The target is an ABM domain-containing protein.

Target sequence: MISFTVRMRFATEDRAEIRSILQNLGAASRQEPGCGNYVAHTVESDPDTVVIYEQYRDAEALEAHRSSPHFEQWATNGLYRKMRERSLETLQEIV

Starting antibody Fv, with its heavy (H:) and light (L:) chains each numbered sequentially: VH: QVQLVQSGAEVKKPGASVKVSCKASGYTFTSYRIHWVRQAPGQGLEWMGYISPDNGNTKYNEKFKGKATMTSDTSASTAYMELSSLRSDDTAVYYCARRRLPNFSFAYWGQGTTVTVSS VL: DIVMTQSPSTLSASVGDRVTITCKASQSYPDHLAWYQQKPGKAPKLLISDASILQSGVPSRFSGSGSGTEFTLTISSLQPDDFATYFCQQAVAFPHTFGQGTKLEIK

The predicted pose of the binder on its target:
């Protein structure tokens, strides 16, 4: 399993659009055979920040996600064009 | 440790073909794509495509379709790239590379294989 | 294709100098940018991933920043080992593309 979080910050005026993008991206990503989890959140203390928990069966599953039409549409041409900051944290499963 | 070890330098005549190898070690070969990158003398880097050893699927940069053929041998943990109908402008160093996931970038590189095409 | 344009093409500097190399993307592409160092006869070495994440074993004098269409690599105090060619890369969109390179030369 490959598990990580992605934290991204956006302009306040983009909130509604970002939520819509993440709803579409999340729905399509969860249909991938190799996607274990895809859950996007806003941060309560900073609603302009989102955190996405992502989990993939293996490296090829993650690569398939990143080469998918829905990744191109919603991540490459959506989120990434609008984000101001991004960080990623790799996770190691405890349970 | 992840290692990518490529075959040695090749000198070829125009019209010939060449097959470059990239032997992987230190990880599960079928779990990661092998990318190929070209560098002509004194030039920048060009992404050529990848192979997925798990299922044999390939993706080519359109510039290299019909020139390059990427294959792999899972029993040998080795990726191959064959260049056909060689011309002098195919003279370059050819690298294999692998990502360090979850990042997009190429953290692991082979040492490069110089292919020289001369009449 | 996303075109990555580096500037300058060649940069002459002295040991101890602060240097900055710029990479500009032809369309908005905020942060999956990688920076590589390459010395003659050697494979590229990954320095920075995701525009700003320093790779393990890379000296802290290297830093990256940027978002949108413009990204920078900064070396805060140039050392003799830093004279090399530097490439930026986007590796999200297909085809993946590199900048033309910036050759950093001793003055």
């Amino acid at each position: 399993m490959i598990s990580f979080t992605v934290r991204m910050r956006f302009a306040t005026e983009d909130r509604a659009e970002i939520r819509s993008i993440l709803q579409n991206l999340g729905a399509a990503s969860r249909q991938e055979p190799g996607c274990g989890n895809y859950v996007a959140h806003t941060v309560e203390s900073d609603p302009d920040t989102v955190v996405i928990y992502e989990q993939y069966r293996d490296a090829e599953a993650l690569e398939a996600h990143r080469s998918s039409p829905h990744f191109e549409q919603w991540a490459t041409n959506g989120l990434y064009r609008k984000m101001r900051e991004r960080s990623l944290e790799t996770l190691q499963e405890i349970v | 440790q992840v290692q990518l070890v490529q075959s040695g330098a090749e000198v070829k005549k125009p019209g010939a073909s060449v097959k470059v190898s990239c032997k992987a070690s230190g990880y599960t070969f079928t779990s990661y794509r092998i990318h190929w990158v070209r560098q002509a003398p004194g030039q920048g880097l060009e992404w050529m495509g990848y192979i997925s050893p798990d299922n044999g699927n390939t993706k080519y940069n359109e510039k290299f379709k019909g020139k390059a053929t990427m294959t792999s041998d899972t029993s040998a943990s080795t990726a191959y790239m064959e260049l056909s109908s060689l011309r002098s402008d195919d003279t370059a160093v050819y690298y294999c590379a692998r990502r360090r996931l979850p990042n997009f970038s190429f953290a692991y590189w082979g040492q490069g294989t110089t292919v020289t095409v001369s009449s | 294709d996303i075109v990555m344009t580096q500037s300058p093409s060649t940069l002459s500097a002295s040991v101890g100098d602060r240097v900055t190399i710029t990479c500009k993307a032809s369309q908005s592409y905020p942060d999956h940018l990688a920076w590589y160092q390459q010395k003659p006869g050697k494979a590229p070495k990954l320095l920075i991933s995701d525009a700003s994440i320093l790779q393990s074993g890379v000296p802290s004098r290297f830093s990256g920043s940027g978002s949108g269409t413009e990204f920078t690599l900064t070396i805060s105090s140039l050392q003799p080992d830093d004279f090399a060619t530097y490439f930026c890369q986007q590796a999200v969109a297909f085809p993946h593309t590199f900048g033309q390179g910036t050759k950093l030369e001793i003055k």

All structures and outcomes here come from computational prediction rather than measurement, and real binding may differ.

## Mutant 1: H:Y32D and H:F104Y

Swapping in H:Y32D in CDR-H1 and H:F104Y in CDR-H3 is predicted to impair binding relative to the starting design. The first swap trades an aromatic ring for a short acid, and the second adds a hydroxyl to a ring. Neither design is placed on the target with confidence, so contacts cannot explain the difference. The starting design remains the template, meaning the best design so far and the one in which swaps are made.

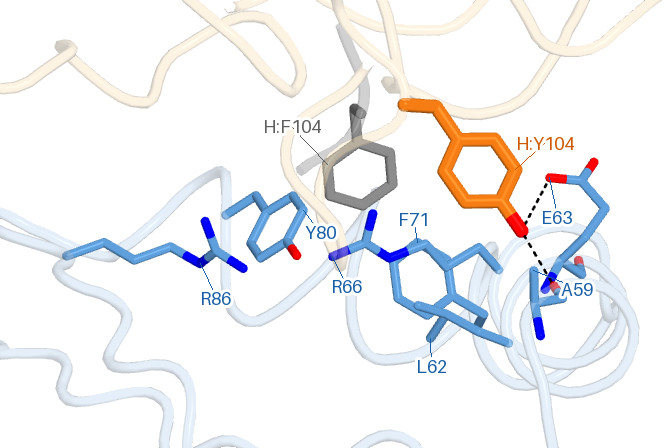
H:F104Y is shown with the old side chain in gray, the new one in orange and target residues, including Arg66, Phe71 and Tyr80, in blue. In every panel, a dashed line is a polar contact in that particular model; the text goes by what most predictions agree on, which may be fewer bonds.

## Mutant 2: L:S28G and L:P30L

The CDR-L1 pair L:S28G and L:P30L comes out behind in the prediction. Adding a glycine and removing a proline both tend to loosen a loop, but without a reliable pose before or after, that is only a possible cause. Neither swap is kept.

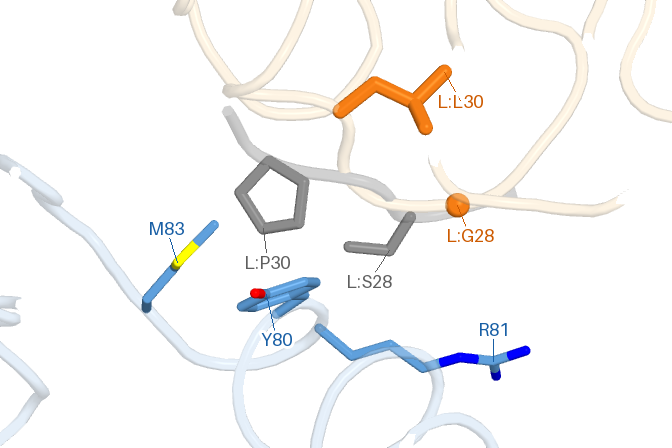
L:S28G and L:P30L appear with target Tyr80, Arg81 and Met83.

## Mutant 3: H:F104L and L:P30K

With H:F104L in CDR-H3 and L:P30K in CDR-L1, the mutant falls behind the template in the prediction. An aromatic ring becomes a smaller aliphatic group, and a rigid proline becomes a long, positively charged lysine. The binding geometry is still uncertain and neither swap can be blamed individually, so the template stands.

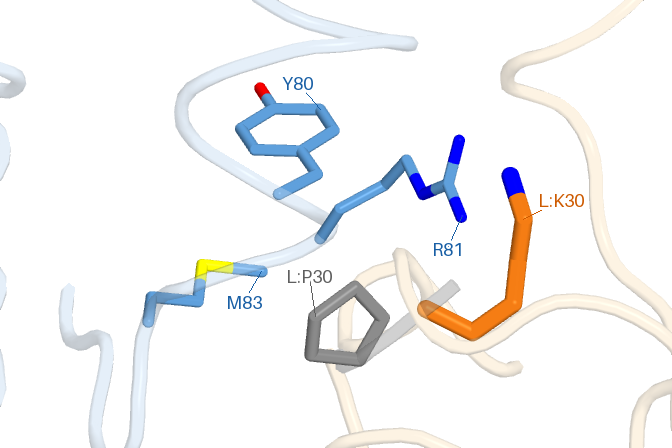
L:P30K is drawn alongside target Tyr80, Arg81 and Met83.

## Mutant 4: H:P102F

The single swap H:P102F in CDR-H3 is predicted to impair binding in this template. It supplies a large hydrophobic ring and removes proline's restraint on the backbone. The antibody has no settled position with either residue, which leaves the result unexplained, and the mutant is set aside.

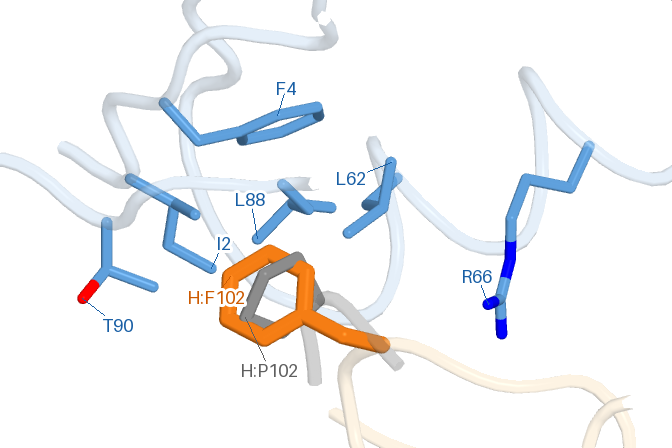
H:P102F is shown with target Ile2, Phe4, Leu62, Arg66, Leu88 and Thr90.

## Mutant 5: H:Y32W

H:Y32W, which enlarges an aromatic side chain in CDR-H1, comes out behind in the prediction. Because the swap is made alone, it shows that tyrosine is favored over tryptophan in this background. There are no dependable contacts to say why, and H:Tyr32 stays.

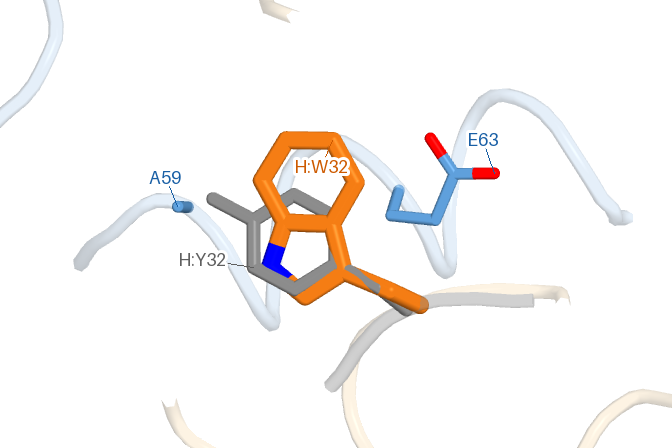
H:Y32W is shown with target Ala59 and Glu63, with the old binder laid onto the new pose.

## Mutant 6: L:Q27N and L:H32Y

Combining L:Q27N and L:H32Y in CDR-L1 is predicted to impair binding. One swap shortens an amide side chain, and the other replaces an imidazole with a bulkier phenol. The docking remains too uncertain to interpret, and the template keeps both original residues.

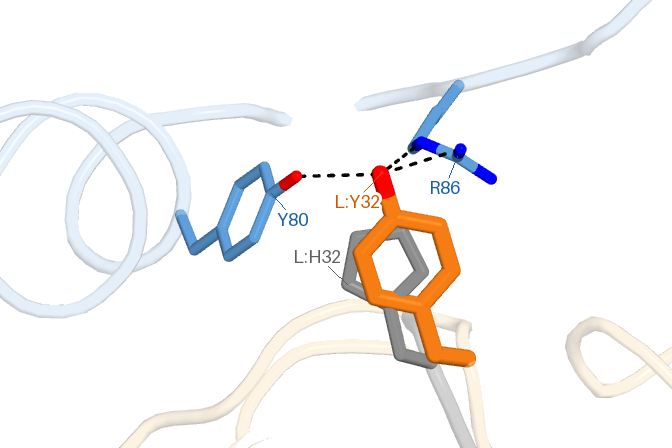
L:H32Y appears with target Tyr80 and Arg86.

## Mutant 7: L:S28Q and L:F94Q

The mutant carrying L:S28Q in CDR-L1 and L:F94Q in CDR-L3 comes out behind in the prediction. Glutamine lengthens the side chain at the first position and replaces a hydrophobic ring with a polar group at the second. Neither design yields a trustworthy interface, so the cause is unknown. Both swaps are dropped.

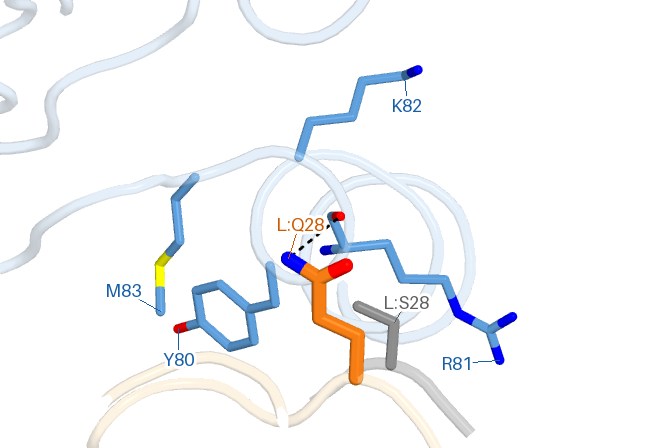
L:S28Q is drawn with target Tyr80, Arg81, Lys82 and Met83.

## Mutant 8: H:R33Y

The single swap H:R33Y in CDR-H1 is predicted to improve binding. Where the arginine version has no reliable placement, the mutant takes up a defined pose. H:Tyr33 lies against target Glu60 and Glu63, both on a helix, and makes a backbone hydrogen bond to Glu63.

Arginine might seem the natural partner for these glutamates, but charge alone is a poor guide here. A plausible reading is that the position suits a broad, uncharged ring that can rest on the helix better than a long, flexible cation that is costly to take out of water. This mutant becomes the template.

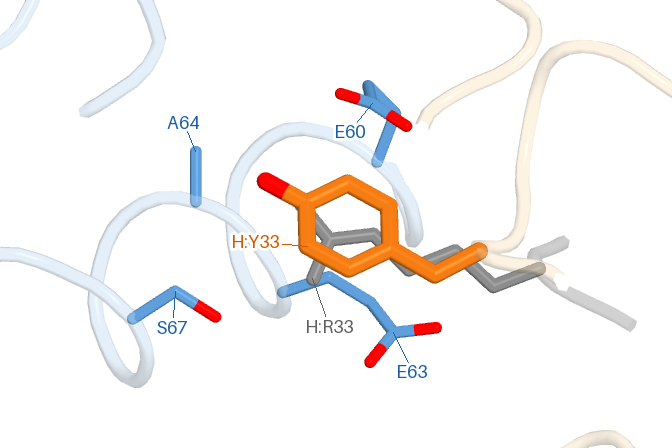
H:R33Y is shown with target Glu60, Glu63, Ala64 and Ser67.

## Mutant 9: H:D54K and L:S28D

Together, H:D54K in CDR-H2 and L:S28D in CDR-L1 come out ahead in the prediction. H:Asp54 sits against target Glu60, bringing negative charges close together. H:Lys54 keeps that packing and forms a salt bridge with target Asp58 in the neighboring loop. On the light chain, L:Ser28 only grazes target Tyr80 and Arg81, and L:Asp28 only grazes Arg81.

Replacing repulsion with attraction at this acidic patch is a likely explanation, although the paired swaps cannot be credited separately. Both enter the template.

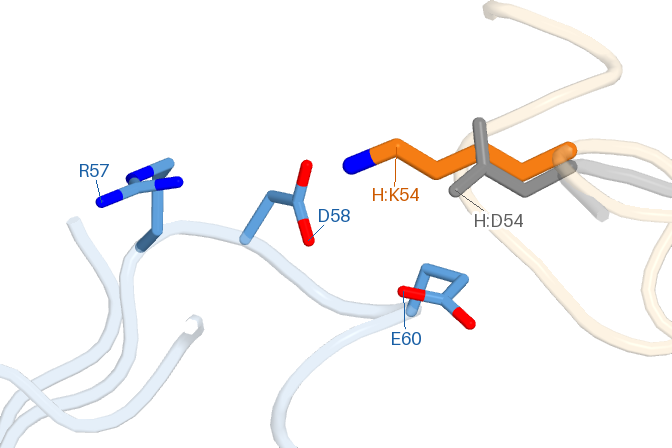
H:D54K appears with target Arg57, Asp58 and Glu60.

## Mutant 10: H:R99N and L:H32Y

H:R99N in CDR-H3, paired with L:H32Y in CDR-L1, is predicted to impair binding severely. In the template, H:Arg99 forms a salt bridge with target Glu63, while L:His32 lies against target Arg86 and hydrogen-bonds to it. The mutant no longer has a dependable pose at all.

Asparagine lacks both the charge and the reach of arginine, and tyrosine may not fit the geometry that histidine uses. L:H32Y also features in mutant 6, but it has a partner swap both times, so its own cost is unknown. The template is unchanged.

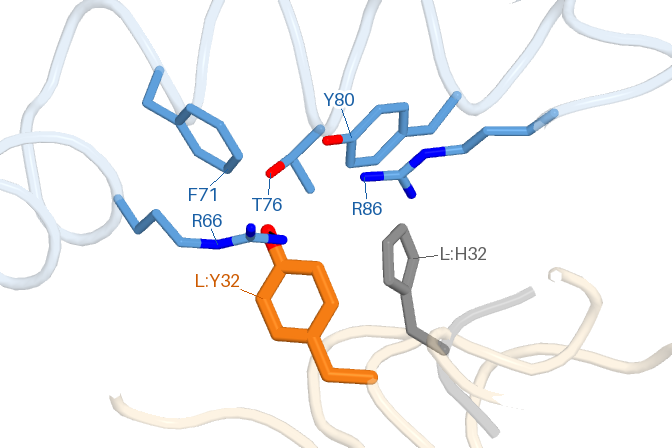
L:H32Y is drawn with target Arg66, Phe71, Thr76, Tyr80 and Arg86.

## Mutant 11: H:S31T and H:P102A

The pairing of H:S31T in CDR-H1 with H:P102A in CDR-H3 comes out behind in the prediction. H:Thr31 preserves the serine's backbone-to-backbone hydrogen bond with target Glu60. The contacts change more in CDR-H3, where H:Pro102 rests on the target strand residues Phe4 and Leu88 and makes a backbone hydrogen bond to target Arg66. H:Ala102 merely brushes target Leu62, Arg66 and Thr90.

Nearby, H:Leu101 shifts from target Leu62 to Ile2. H:Arg99 loses its salt bridge to target Glu63, and H:Tyr50 its hydrogen bond to target Ser67. Alanine may be too small to cover this hydrophobic surface, though the threonine could also contribute. Neither swap is retained.

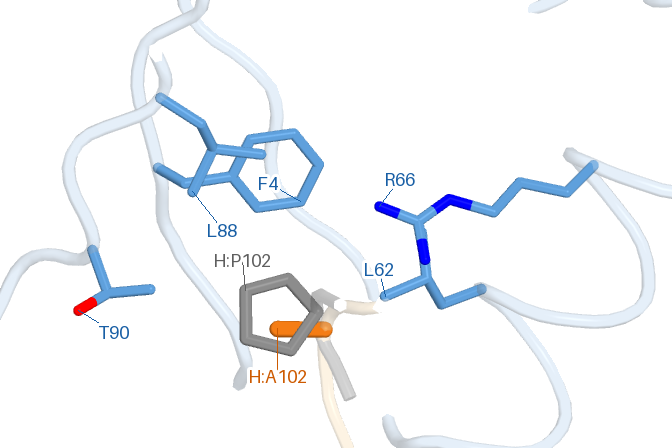
H:P102A is shown with target Phe4, Leu62, Arg66, Leu88 and Thr90.

## Mutant 12: H:P102F and L:P30G

Making H:P102F in CDR-H3 along with L:P30G in CDR-L1 is predicted to improve binding. H:Phe102 gives up the backbone hydrogen bond to target Arg66, but keeps the packing with target Phe4 and Leu88 and extends it to Ile2, Leu62 and Thr90. The ring thus spans a largely hydrophobic patch where strands meet a helix. L:Gly30 exchanges the proline's contact with target Met83 for a main-chain hydrogen bond to the backbone of target Tyr80, perhaps allowed by glycine's flexibility.

Elsewhere, H:Lys54 gains a salt bridge to target Glu60 and H:Leu101 reaches target Ile2. Against that, H:Arg99 comes near the like-charged target Arg66, H:Tyr33 leaves target Glu60, and H:Tyr50 loses its hydrogen bond to target Ser67.

H:P102F alone comes out behind in mutant 4, so any benefit from the ring appears to depend on context, whether an already defined pose or the accompanying glycine. Both swaps join the template.

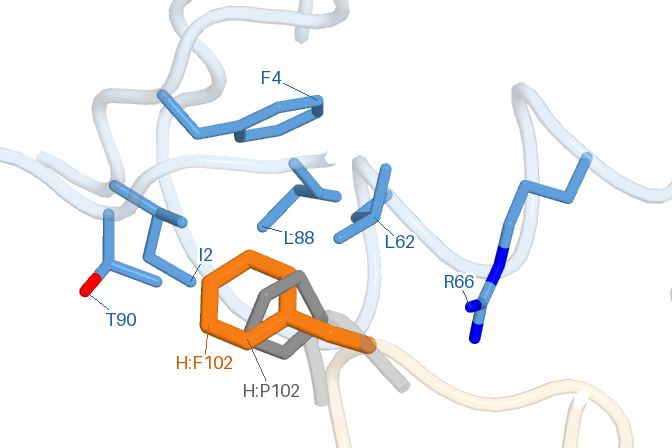
H:P102F appears among target Ile2, Phe4, Leu62, Arg66, Leu88 and Thr90.

## Mutant 13: H:S52I

In CDR-H2, H:S52I comes out behind in the prediction. Serine and isoleucine alike make only glancing contact with target Glu60, and L:His32 gains a hydrogen bond to target Tyr80, so the contacts do not account for the loss. A hydrophobic group with little to pack against may be poorly suited beside an acid. H:Ser52 stays.

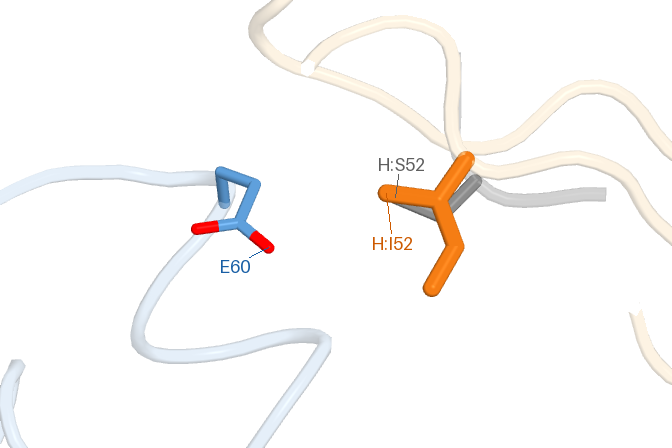
H:S52I is drawn with target Glu60.

## Mutant 14: H:S31F and L:D28S

With H:S31F in CDR-H1 and L:D28S in CDR-L1, the mutant comes out ahead in the prediction. H:Phe31 retains the main-chain hydrogen bond with target Glu60 and adds packing against target Asp58 and Ala59, where a loop leads into the helix. L:Asp28, which by now rests on target Arg81, reverts to a serine that makes a backbone hydrogen bond to that residue. H:Lys54 loses its salt bridge to target Glu60.

The added ring surface, the new hydrogen bond or both may outweigh that loss. Mutants come out ahead with the serine and aspartate exchange running in either direction, always beside another swap, so no preference between them is established. Both swaps are carried forward.

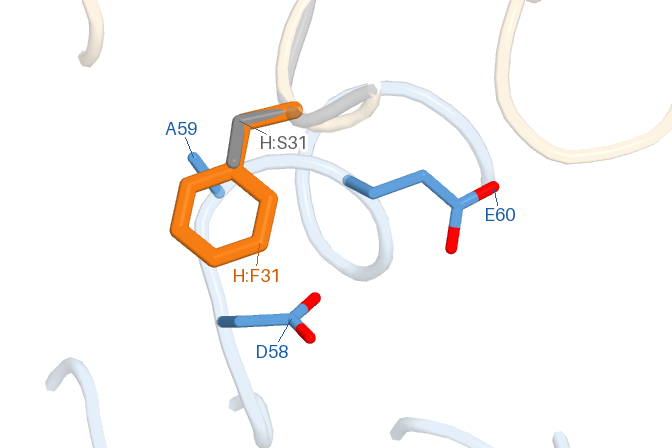
H:S31F is shown with target Asp58, Ala59 and Glu60.

## Mutant 15: L:Y29F

L:Y29F, which removes a hydroxyl from CDR-L1, is predicted to improve binding. L:Tyr29 skims target Thr76 and Tyr80, and L:Phe29 skims only Tyr80, so direct contacts offer no explanation. The less polar ring might sit better within the antibody's own loop, but that is conjecture. The template takes the swap.

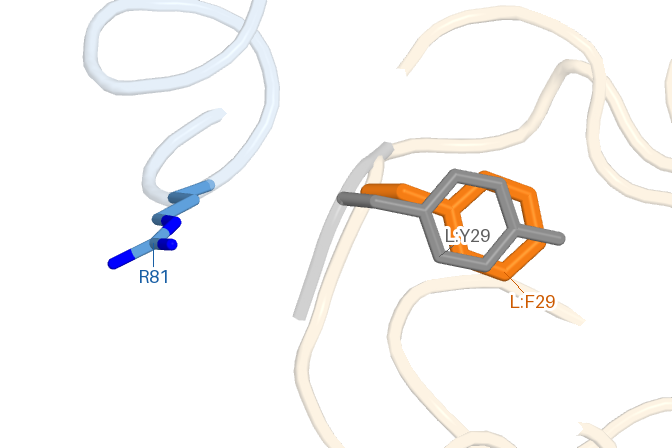
L:Y29F appears with target Arg81.

## Mutant 16: H:T30S and H:Y33N

The CDR-H1 swaps H:T30S and H:Y33N are together predicted to impair binding. H:Ser30 hydrogen-bonds to target Glu60, which the threonine hardly reaches. H:Asn33 keeps the tyrosine's packing and backbone hydrogen bond with target Glu63, and adds hydrogen bonds to target Glu63 and Ser67. H:Lys59 also gains a salt bridge to target Glu72, and H:Leu101 meets target Leu62.

However, H:Phe31 trades its main-chain hydrogen bond with target Glu60 for packing, and H:Arg99 loses its salt bridge to target Glu63. The new polar contacts may be worth less than those they displace, a reminder that extra hydrogen bonds need not help. Neither swap is adopted.

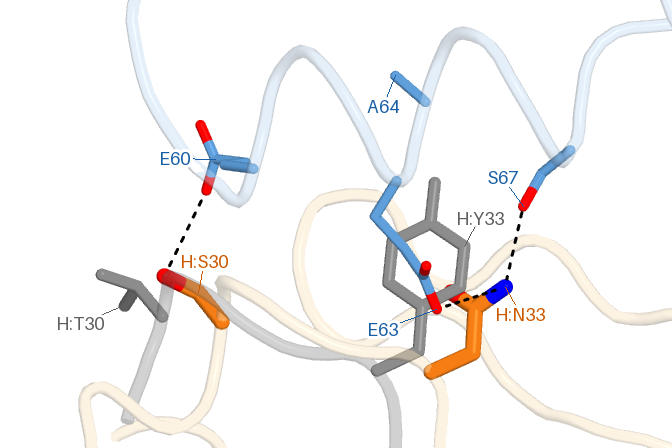
H:Y33N and H:T30S are drawn with target Glu60, Glu63, Ala64 and Ser67.

## The best design and what the predictions favor

Mutant 15 is the best of the series, coming out far ahead of the starting design in the prediction, with a confidently modelled interface. It differs from the start by H:S31F, H:R33Y, H:D54K, H:P102F, L:Y29F and L:P30G.

Final sequence: VH: QVQLVQSGAEVKKPGASVKVSCKASGYTFTFYYIHWVRQAPGQGLEWMGYISPKNGNTKYNEKFKGKATMTSDTSASTAYMELSSLRSDDTAVYYCARRRLFNFSFAYWGQGTTVTVSS VL: DIVMTQSPSTLSASVGDRVTITCKASQSFGDHLAWYQQKPGKAPKLLISDASILQSGVPSRFSGSGSGTEFTLTISSLQPDDFATYFCQQAVAFPHTFGQGTKLEIK

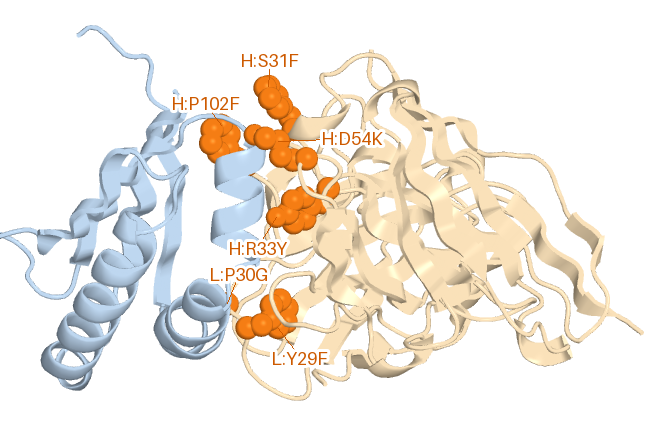
The whole final complex is shown with the target in pale blue, the binder in pale orange and the side chains that differ from the start as orange spheres.

Along the target's acidic stretch from Asp58 to Glu63, the predictions favor aromatic packing combined with well-placed positive charge. H:Phe31, H:Tyr32 and H:Tyr33 supply the rings, H:Arg99 pairs with target Glu63, and H:Lys54 lies against target Glu60, although it also sits near target Arg57. H:Tyr33 has the clearest support, since that swap alone gives a defined pose. With that pose in place, large hydrophobic side chains suit CDR-H3: H:Phe102 covers the patch around target Phe4 and Leu88, flanked by H:Leu101 on target Ile2 and H:Phe104 on target Arg66 and Phe71.

On the light chain, the favored design has L:Phe29 beside a flexible L:Gly30 that bonds to the backbone of target Tyr80. Target Arg86 is held by the acids L:Asp31 and L:Asp50 and the compact ring of L:His32.

The predictions disfavor arginine in place of H:Tyr33 and isoleucine in place of H:Ser52. On the weaker evidence of paired swaps, they also argue against an acid at H:54, alanine at H:102 and tyrosine at L:32. Every mutant that loses the salt bridge between H:Arg99 and target Glu63 comes out behind, so the predictions favor preserving it over adding hydrogen bonds nearby.